The binder covered a patch of a gammaproteobacterial MazF family transcriptional regulator made of several strands, the loops beside them and the edge of a short helix. This surface mixed exposed hydrophobic side chains with serines, backbone groups and a cluster of basic residues.

Target sequence: MGALTTGQVVVLPFPFSDLTQNKSRPALLLANAERGDWVACQITSRAYTDIRAIEINNDNFIDGSLHCVSYARVGKLFTAHESLFSGIVGKLGEEKLNEIKSAVISLLQNTNDTSL

The starting binder was a 118-residue nanobody: EVQLQESGGGLVQAGGSLRLSCAASGSTRYVFRTGWYRQAPGKQREVVAVIIKNGRTAYVDSVKGRFTISRDNAKNTVYLQMNSLKPEDTAVYYCNVDIVGADDEDEWGKGTLVTVSS

Co-folded model of the target and the binder:
């Protein structure tokens, strides 16, 4: 697997703990967390009721693609080591990547806790 | 639109060997995990072995050391080498793939019967 960069869509098992009981799922690389770790968000083919999901279609890729119209679930962040990655299906263009990153930043900046 | 074709099943005496093949055709670019499963009469289908596109493998405990899963990328074919076969390995064997980017979708082959006699 070549050098990883932000904006790539990688494939990894979910859940991580047992290859015999998991499924291969795509995820978007958002940030290098050093020592082979990456901050990523879940990608799904269904938005469900997630009002924060951001649509990804094939025009948003500068390389590769996904099977169908998909959604970045910006509230489903996680960290994973690159040794879990089964491969790469593509890379998003900067405009869509920045849209998703901005939504993640807004999520992290918003607090519903009002100090007295 | 992935089609799976299993082959290599048959009747074999205990202690013998068989090699199963799972040939994949169609839109295989989104296939990153291939598994072999088996279903004995009256039992639930169970995982036997899996192989990931990056080469990682895993096995259920009952077949470790006896079965080997492997992949020929040029032929889009995944193999299950079954050695030291036991009567309890008798089952219909199925291959299965996940389709990355299509939640809750996977593809199954039609199965190939393995019968291990005493």
């Amino acid at each position: 697997m070549g050098a990883l960069t932000t904006g790539q869509v990688v494939v990894l098992p979910f859940p991580f703990s047992d290859l015999t009981q998991n499924k291969s799922r795509p995820a978007l690389l958002l940030a290098n967390a050093e020592r082979g770790d990456w901050v990523a968000c879940q990608i799904t083919s269904r938005a469900y009721t997630d009002i924060r999901a951001i649509e990804i279609n094939n025009d948003n890729f500068i390389d590769g693609s996904l099977h169908c119209v998909s959604y970045a679930r910006v509230g489903k962040l996680f960290t994973a080591h690159e040794s879990l990655f089964s491969g790469i299906v593509g890379k998003l263009g900067e405009e869509k990547l920045n849209e998703i990153k901005s939504a993640v930043i807004s999520l992290l900046q918003n607090t519903n806790d009002t100090s007295l | 639109e992935v089609q799976l074709q299993e082959s290599g099943g048959g009747l074999v005496q205990a202690g013998g060997s068989l090699r199963l093949s799972c040939a994949a055709s169609g839109s295989t670019r989104y296939v990153f995990r291939t598994g072999w499963y088996r279903q004995a009469p009256g039992k639930q289908r169970e995982v036997v072995a899996v192989i990931i596109k990056n080469g990682r493998t895993a096995y259920v405990d009952s077949v470790k050391g006896r079965f080997t899963i492997s992949r020929d990328n040029a032929k889009n074919t995944v193999y299950l080498q079954m050695n030291s076969l036991k009567p309890e390995d008798t089952a219909v064997y199925y291959c299965n793939v996940d389709i990355v980017g299509a939640d809750d979708e996977d593809e199954w082959g039609k199965g190939t019967l393995v019968t291990v006699s005493s």

Residues are numbered sequentially along each chain, not by an antibody scheme. All structures were modelled, and each effect came from comparing predicted interfaces, with nothing measured. Every variant was built on the baseline, the best design up to that point, and judged against it.

Given Arg56→Lys/Gly101→Gln, binding was expected to be greatly diminished. In the baseline, the binder's Arg56 in CDR2 rested against target Leu19, while Gly101 in CDR3 grazed target Pro26, His67 and Cys68. The variant could not be placed reliably, so its contacts were unknown. Lysine keeps arginine's charge, but glutamine adds a whole side chain where glycine has none, and may have crowded the loop.

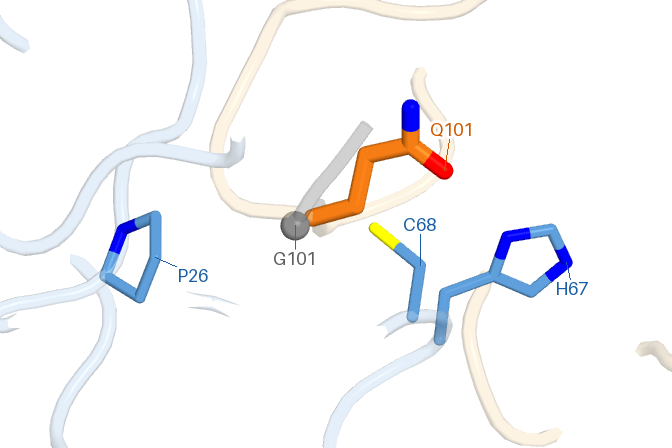
Gly101→Gln beside target Pro26, His67 and Cys68, with the old side chain gray, the new one orange and target residues blue. Each close-up shows one of several predicted models, with close polar atoms joined by dashes; the description keeps to bonds found in a majority of the models.

Carrying Ile99→Val/Asp103→Lys, the modelled complex appeared less stable than the baseline. Both positions lie in CDR3: Ile99 had packed against target His67, and Asp103 had sat on target Thr44 and Ser45, hydrogen bonding to the latter. No dependable pose emerged. Valine shortens a hydrophobic contact, and lysine puts positive charge near target Arg25 and Arg46, a plausible source of repulsion.

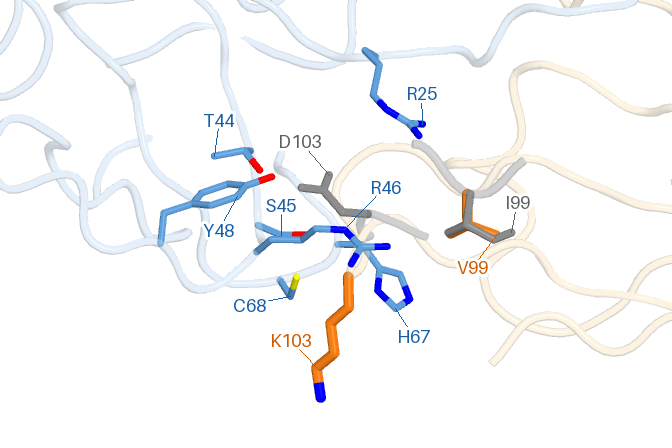
Asp103→Lys and Ile99→Val with target Arg25, Thr44, Ser45, Arg46 and His67.

Predicted affinity for Arg33→Ser/Asp98→Glu was severely compromised. Arg33 in CDR1 had hydrogen bonded to the backbone of target Leu19, Thr20 and Asn22, a span that serine is too short to cover. Asp98 in CDR3 had lain against target Lys23 and bonded to the Ser24 backbone, a geometry that glutamate's extra carbon could upset. With the binding mode unresolved, either substitution could have been responsible.

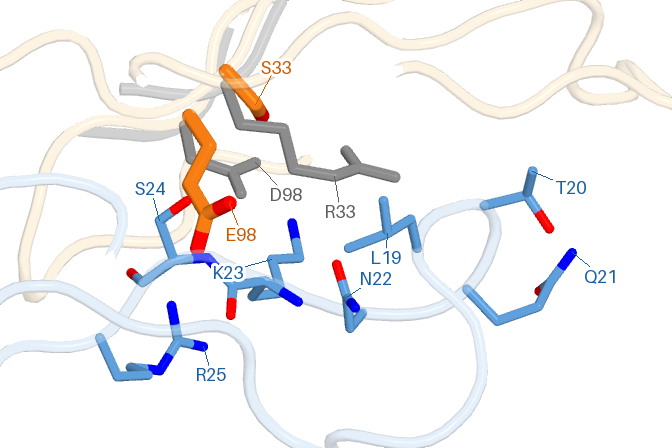
Asp98→Glu and Arg33→Ser, overlaid on the earlier design's pose, along target Leu19 through Arg25.

The binder bearing Ala102→Asn/Glu105→Lys was predicted to engage the target more tightly than the baseline. In CDR3, Ala102 had only brushed target Ser45 and His67, whereas the larger asparagine packed against His67 and Cys68. Glu105 had made no lasting contact, and lysine just reached His67. The binder's Asp103 also gained a hydrogen bond to target Thr44. The loop seemed better seated, and both substitutions were carried forward.

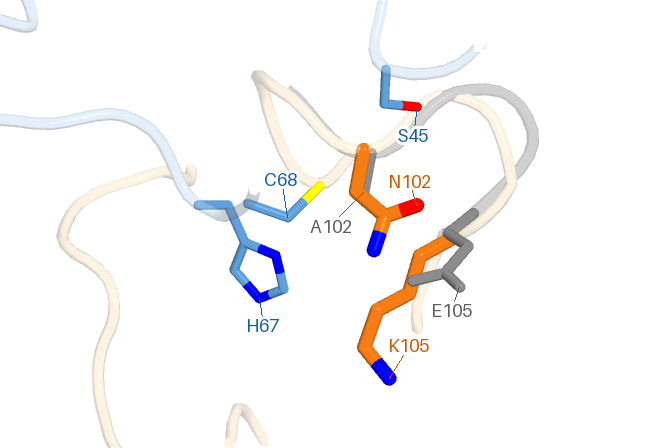
Ala102→Asn and Glu105→Lys near target Ser45, His67 and Cys68.

With Tyr59→Gln/Asp98→Tyr, the binder was expected to bind far less avidly than the baseline. Tyr59 in CDR2 had been peripheral, skimming target Thr20. Asp98 was more involved, and tyrosine exchanged its compact carboxylate for a bulky neutral ring beside target Lys23 and Ser24. That made position 98 the likelier cause, although no trustworthy structure was available to check.

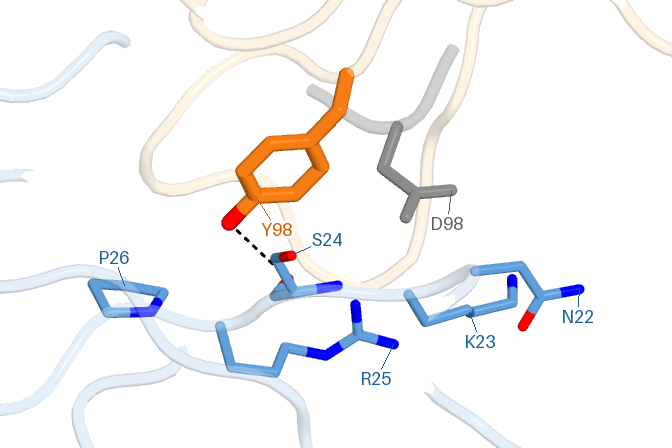
Asp98→Tyr beside target Asn22 through Pro26.

The Arg29→Tyr/Asp106→Glu variant showed improved binding in the prediction. In CDR1, Arg29 had hydrogen bonded to target Ser65; tyrosine instead lay on target Val89 and bonded to its backbone. A ring with a hydroxyl suits a strand that offers both a hydrophobic side chain and a free backbone group. In CDR3, Glu106 lacked the salt bridge that Asp106 had made with target Lys23, while the binder's Arg33 gained packing on target Asn22 and Lys23. The tyrosine seemed the likelier benefit, and the pair entered the baseline.

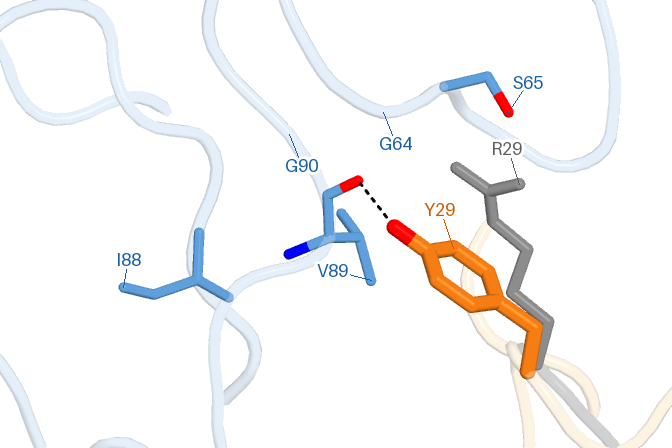
Arg29→Tyr among target Gly64, Ser65, Ile88 and Val89.

Given Lys53→Arg/Asn102→Ala, the model expected much weaker binding. Position 53 in CDR2 only grazed target Ser86 with either side chain. Returning to alanine at 102 kept the contact with target His67 but lost Cys68. Farther off, the binder's Arg33 stopped packing on target Asn22 and Lys23, and its Val50 left target Thr20. This was consistent with asparagine helping to seat the binder, though Arg53 could have contributed to the loss.

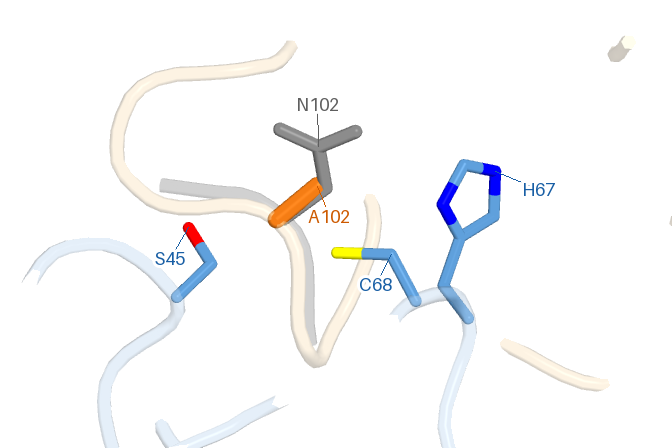
Asn102→Ala beside target Ser45, His67 and Cys68.

With Arg56→Val/Asp104→Glu, the predicted complex looked far less stable than the baseline. Valine still packed on target Leu19, as arginine had. In CDR3, however, Asp104 had formed a salt bridge with target Arg46, and glutamate merely brushed target Arg25. The binder's Arg33 also lost a hydrogen bond and packing around target Asn22. Keeping the charge had not kept the ion pair, perhaps because the longer side chain misplaced its carboxylate.

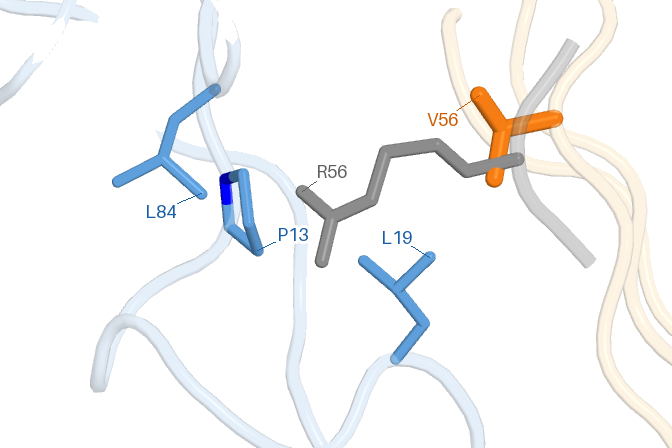
Arg56→Val near target Pro13, Leu19 and Leu84.

For Phe32→Gln/Ala58→Met, computed affinity fell sharply, and the model found no convincing pose. Phe32 in CDR1 had covered target Val11, Ser86, Gly87 and Val89, a largely nonpolar patch where a flat ring can lie close over the glycine. A flexible polar amide would probably fill it poorly. Methionine also added bulk in CDR2, where Ala58 already touched target Leu19.

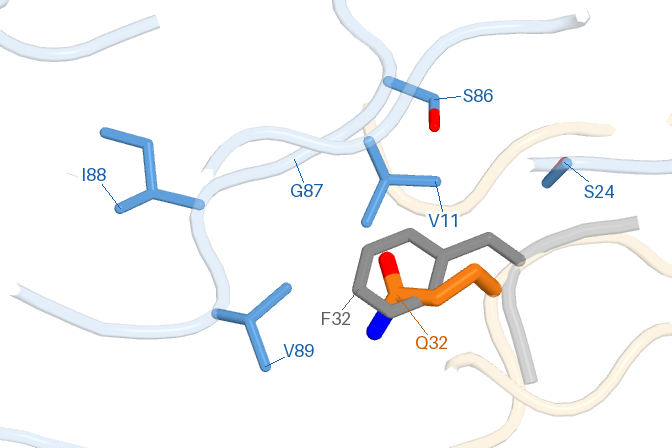
Phe32→Gln with target Val11, Ser86, Gly87 and Val89.

The binder carrying Tyr30→Thr/Ile52→Thr was modelled as engaging the target much less tightly. Tyr30 in CDR1 had stretched along target Ser65, Leu66 and His67, hydrogen bonding to the first two. Ile52 in CDR2 had packed on target Leu19 and Ser86. The new arrangement was uncertain, but threonine offers neither tyrosine's reach nor isoleucine's hydrophobic surface, so both sites may have suffered.

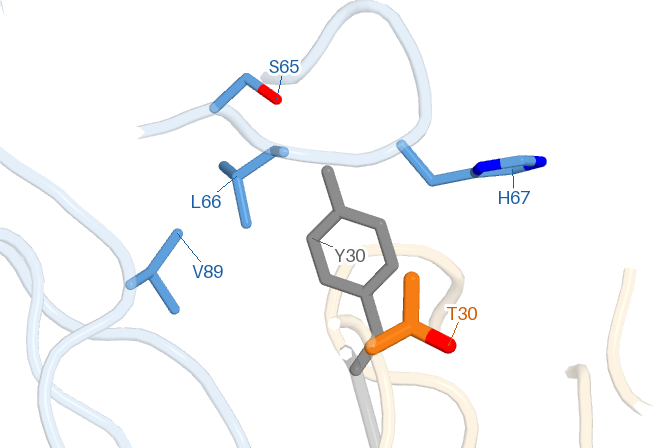
Tyr30→Thr with target Ser65, Leu66, His67 and Val89.

Phe32→Trp/Arg56→Gly/Asp103→Lys was predicted to bind far less avidly than the baseline, and gave no reliable structure. By now the binder's Asp103 had a salt bridge to target Arg25 and a hydrogen bond to Thr44, so lysine reversed a well-matched charge. Glycine removed the side chain that had met target Leu19, and tryptophan may have been too large for the patch around target Val11. The three effects could not be separated.

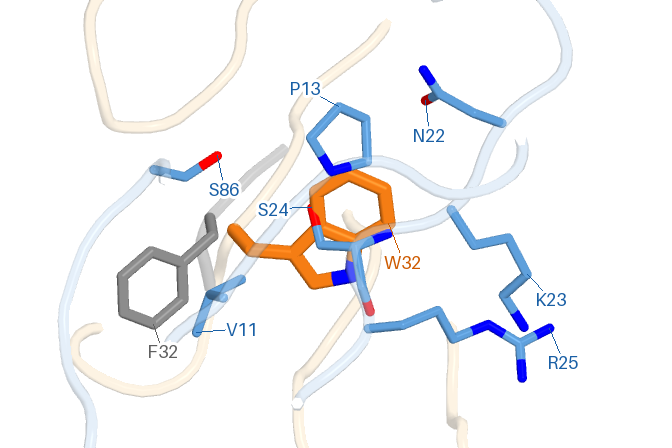
Phe32→Trp, overlaid on the earlier design's pose, near target Val11, Pro13, Ser24 and Ser86.

The Tyr59→Phe/Asp103→Arg variant showed greatly reduced predicted binding, with its position on the target unsettled. Phenylalanine removed only a hydroxyl from a residue that scarcely reached target Thr20. Arginine, in contrast, replaced an acid lying between target Arg25 and Arg46 with another positive charge. Repulsion was the simplest reading, and it also fitted the lysine variants.

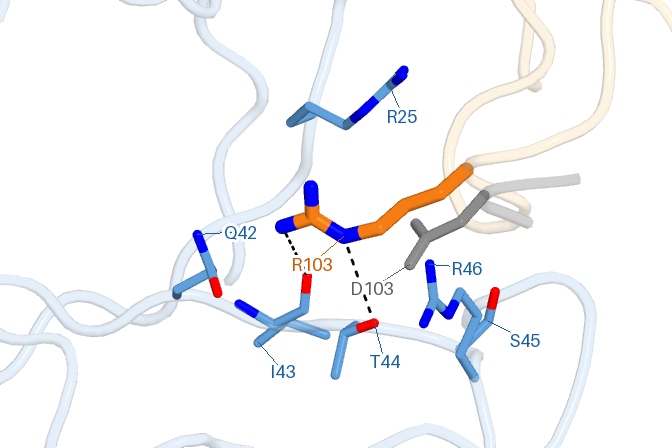
Asp103→Arg among target Arg25, Thr44, Ser45 and Arg46.

Given Phe32→Leu/Asp98→Glu, expected binding was strongly diminished. Leucine kept hydrophobic character over target Val11 and Val89 but gave up the flat ring, and glutamate kept the charge beside target Lys23 and Ser24 but lengthened the side chain. No credible pose was obtained. Both are conservative substitutions, which suggested that shape mattered at one site or both.

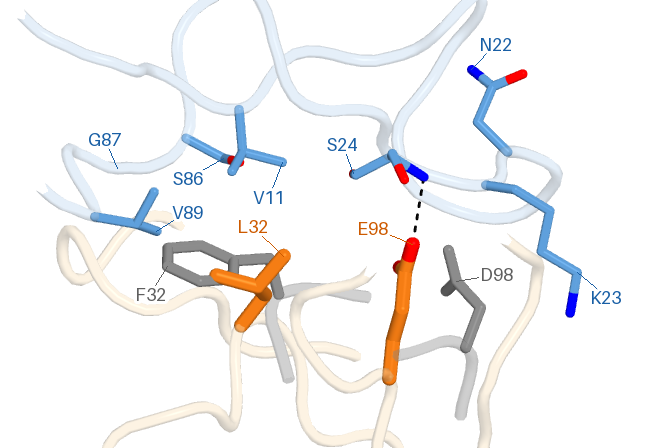
Phe32→Leu and Asp98→Glu with target Val11, Lys23, Ser24, Gly87 and Val89.

Carrying Thr34→Trp/Ile52→Trp/Asn54→Gly, the computed complex appeared more stable than the baseline. Where Ile52 had touched target Leu19 and Ser86, tryptophan spread across Leu12, Pro13, Lys23, Ser24 and Ser86. Gly54 in CDR2 gave up asparagine's hydrogen bond to the target's Phe85 backbone, and position 34 in CDR1 made no steady contact either way.

The binder's Asp98 and Asn102 gained hydrogen bonds to target Ser24 and His67, respectively, while its Arg33 and Val50 lost contacts around target Leu19. The broad indole at 52 probably buried enough surface to outweigh those losses, though it was not tested alone. All three substitutions were kept.

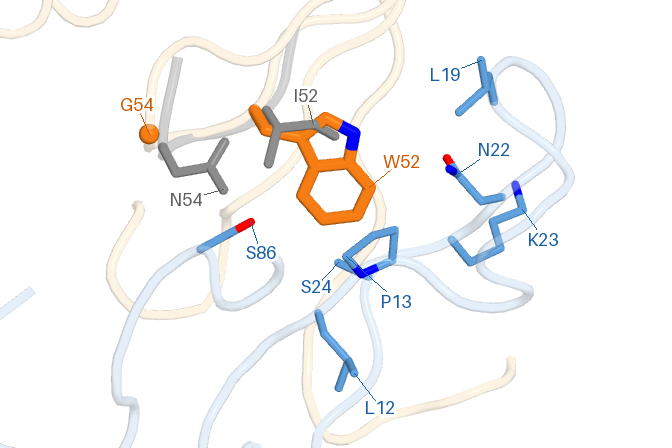
Ile52→Trp and Asn54→Gly with target Leu12, Pro13, Leu19, Lys23, Ser24 and Ser86.

Predicted affinity for Trp52→Pro/Asp98→Ser was heavily compromised, and the complex could not be modelled with confidence. Proline removed the ring lying against target Pro13 and its neighbours, and could also distort the CDR2 backbone. Serine removed a carboxylate that now both hydrogen bonded to target Ser24 and paired with Arg25. Either loss could have been enough.

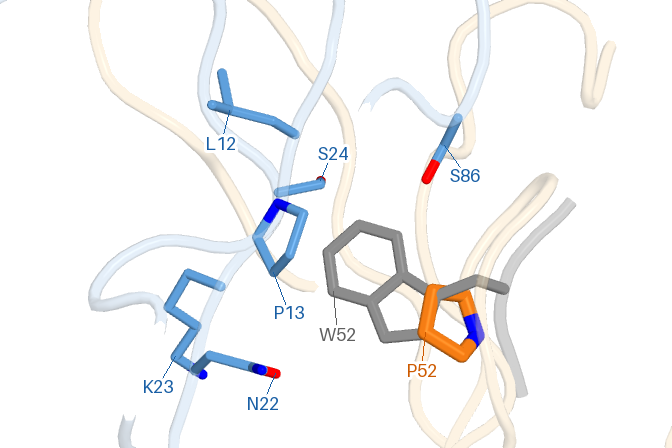
Trp52→Pro, overlaid on the earlier design's pose, beside target Leu12, Pro13, Lys23, Ser24 and Ser86.

The binder bearing Arg56→Gln/Asp103→Lys was predicted to hold the target less tightly than the baseline. Arg56 had shifted to the helix, bonding to the backbone of target Ser83 and packing on Leu84, whereas glutamine only skimmed target Leu19 and Ser83. Lys103 made backbone hydrogen bonds to target Ser45 and Arg46 but lost the Arg25 salt bridge and the Thr44 bond. The binder's Ile99 and Asn102 also lost interactions with target His67, suggesting that CDR3 had loosened.

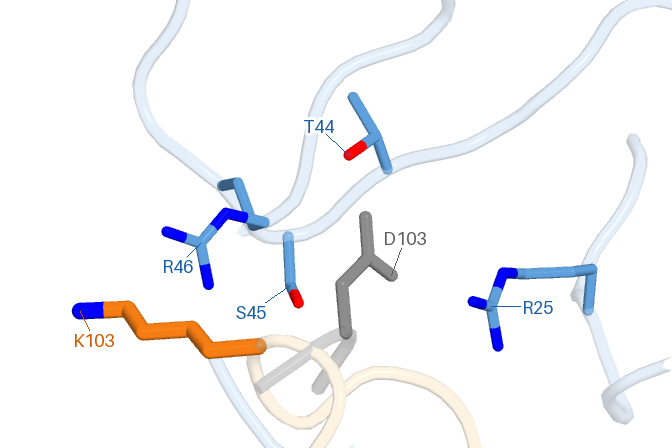
Asp103→Lys with target Arg25, Thr44, Ser45 and Arg46.

With Tyr30→Phe/Val100→Leu/Asp104→Asn, binding was expected to be far less avid. Without the hydroxyl, Phe30 still packed on target Leu66 and His67 but made neither of tyrosine's hydrogen bonds. Neutral Asn104 traded the salt bridge to target Arg46 for a bond to the target's Ser24 backbone. In CDR3, Leu100 added target Arg25 and Val89 to valine's contacts with Val11, Ser24 and Pro26, yet the binder's Ile99 and Asn102 lost interactions with target His67. The extra packing apparently did not make up for the lost polar contacts.

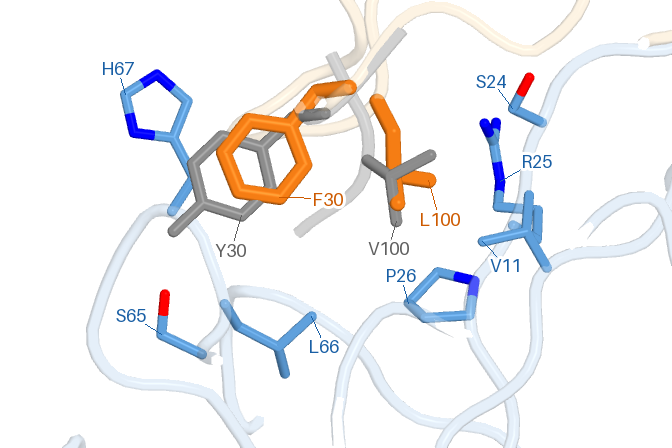
Val100→Leu and Tyr30→Phe with target Val11, Ser24, Pro26, Ser65, Leu66 and His67.

The best design overall combined Arg29→Tyr/Thr34→Trp/Ile52→Trp/Asn54→Gly/Ala102→Asn/Glu105→Lys/Asp106→Glu. It was predicted to bind far better than the starting nanobody, with a confidently modelled interface in which the binder's Glu106 did pair with target Lys23 and its Lys105 packed on target His67.

Final sequence: EVQLQESGGGLVQAGGSLRLSCAASGSTYYVFRWGWYRQAPGKQREVVAVIWKGGRTAYVDSVKGRFTISRDNAKNTVYLQMNSLKPEDTAVYYCNVDIVGNDDKEEWGKGTLVTVSS

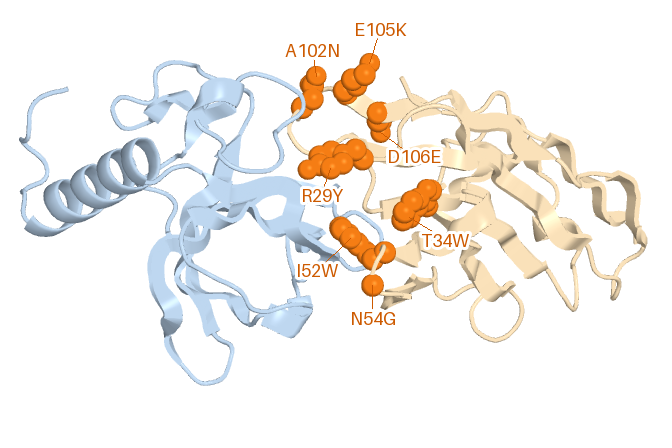
The final complex, with the target pale blue, the binder pale orange and side chains that differ from the start as orange spheres.

Because substitutions always came in groups, the preferences at single positions remained inferences. On the target's strands, the predictions favored aromatic binder residues: Phe32 over Val11 and Gly87, Trp52 against Leu12 and Pro13, and Tyr29 on Val89, with a compact Val100 beside Pro26. Along the target's loops and helix, they favored side chains that both pack and hydrogen bond: Tyr30 at Ser65 and Leu66, Asn102 at His67, Arg33 at Asn22, and Arg56 at Ser83 and Leu84. Facing target Lys23, Arg25 and Arg46, they favored short acids at binder positions 98, 103 and 104.

The predictions argued against positive charge at binder position 103, lengthening or neutralizing Asp98 or Asp104, removing the Tyr30 hydroxyl, replacing Phe32, and placing a small residue at 52.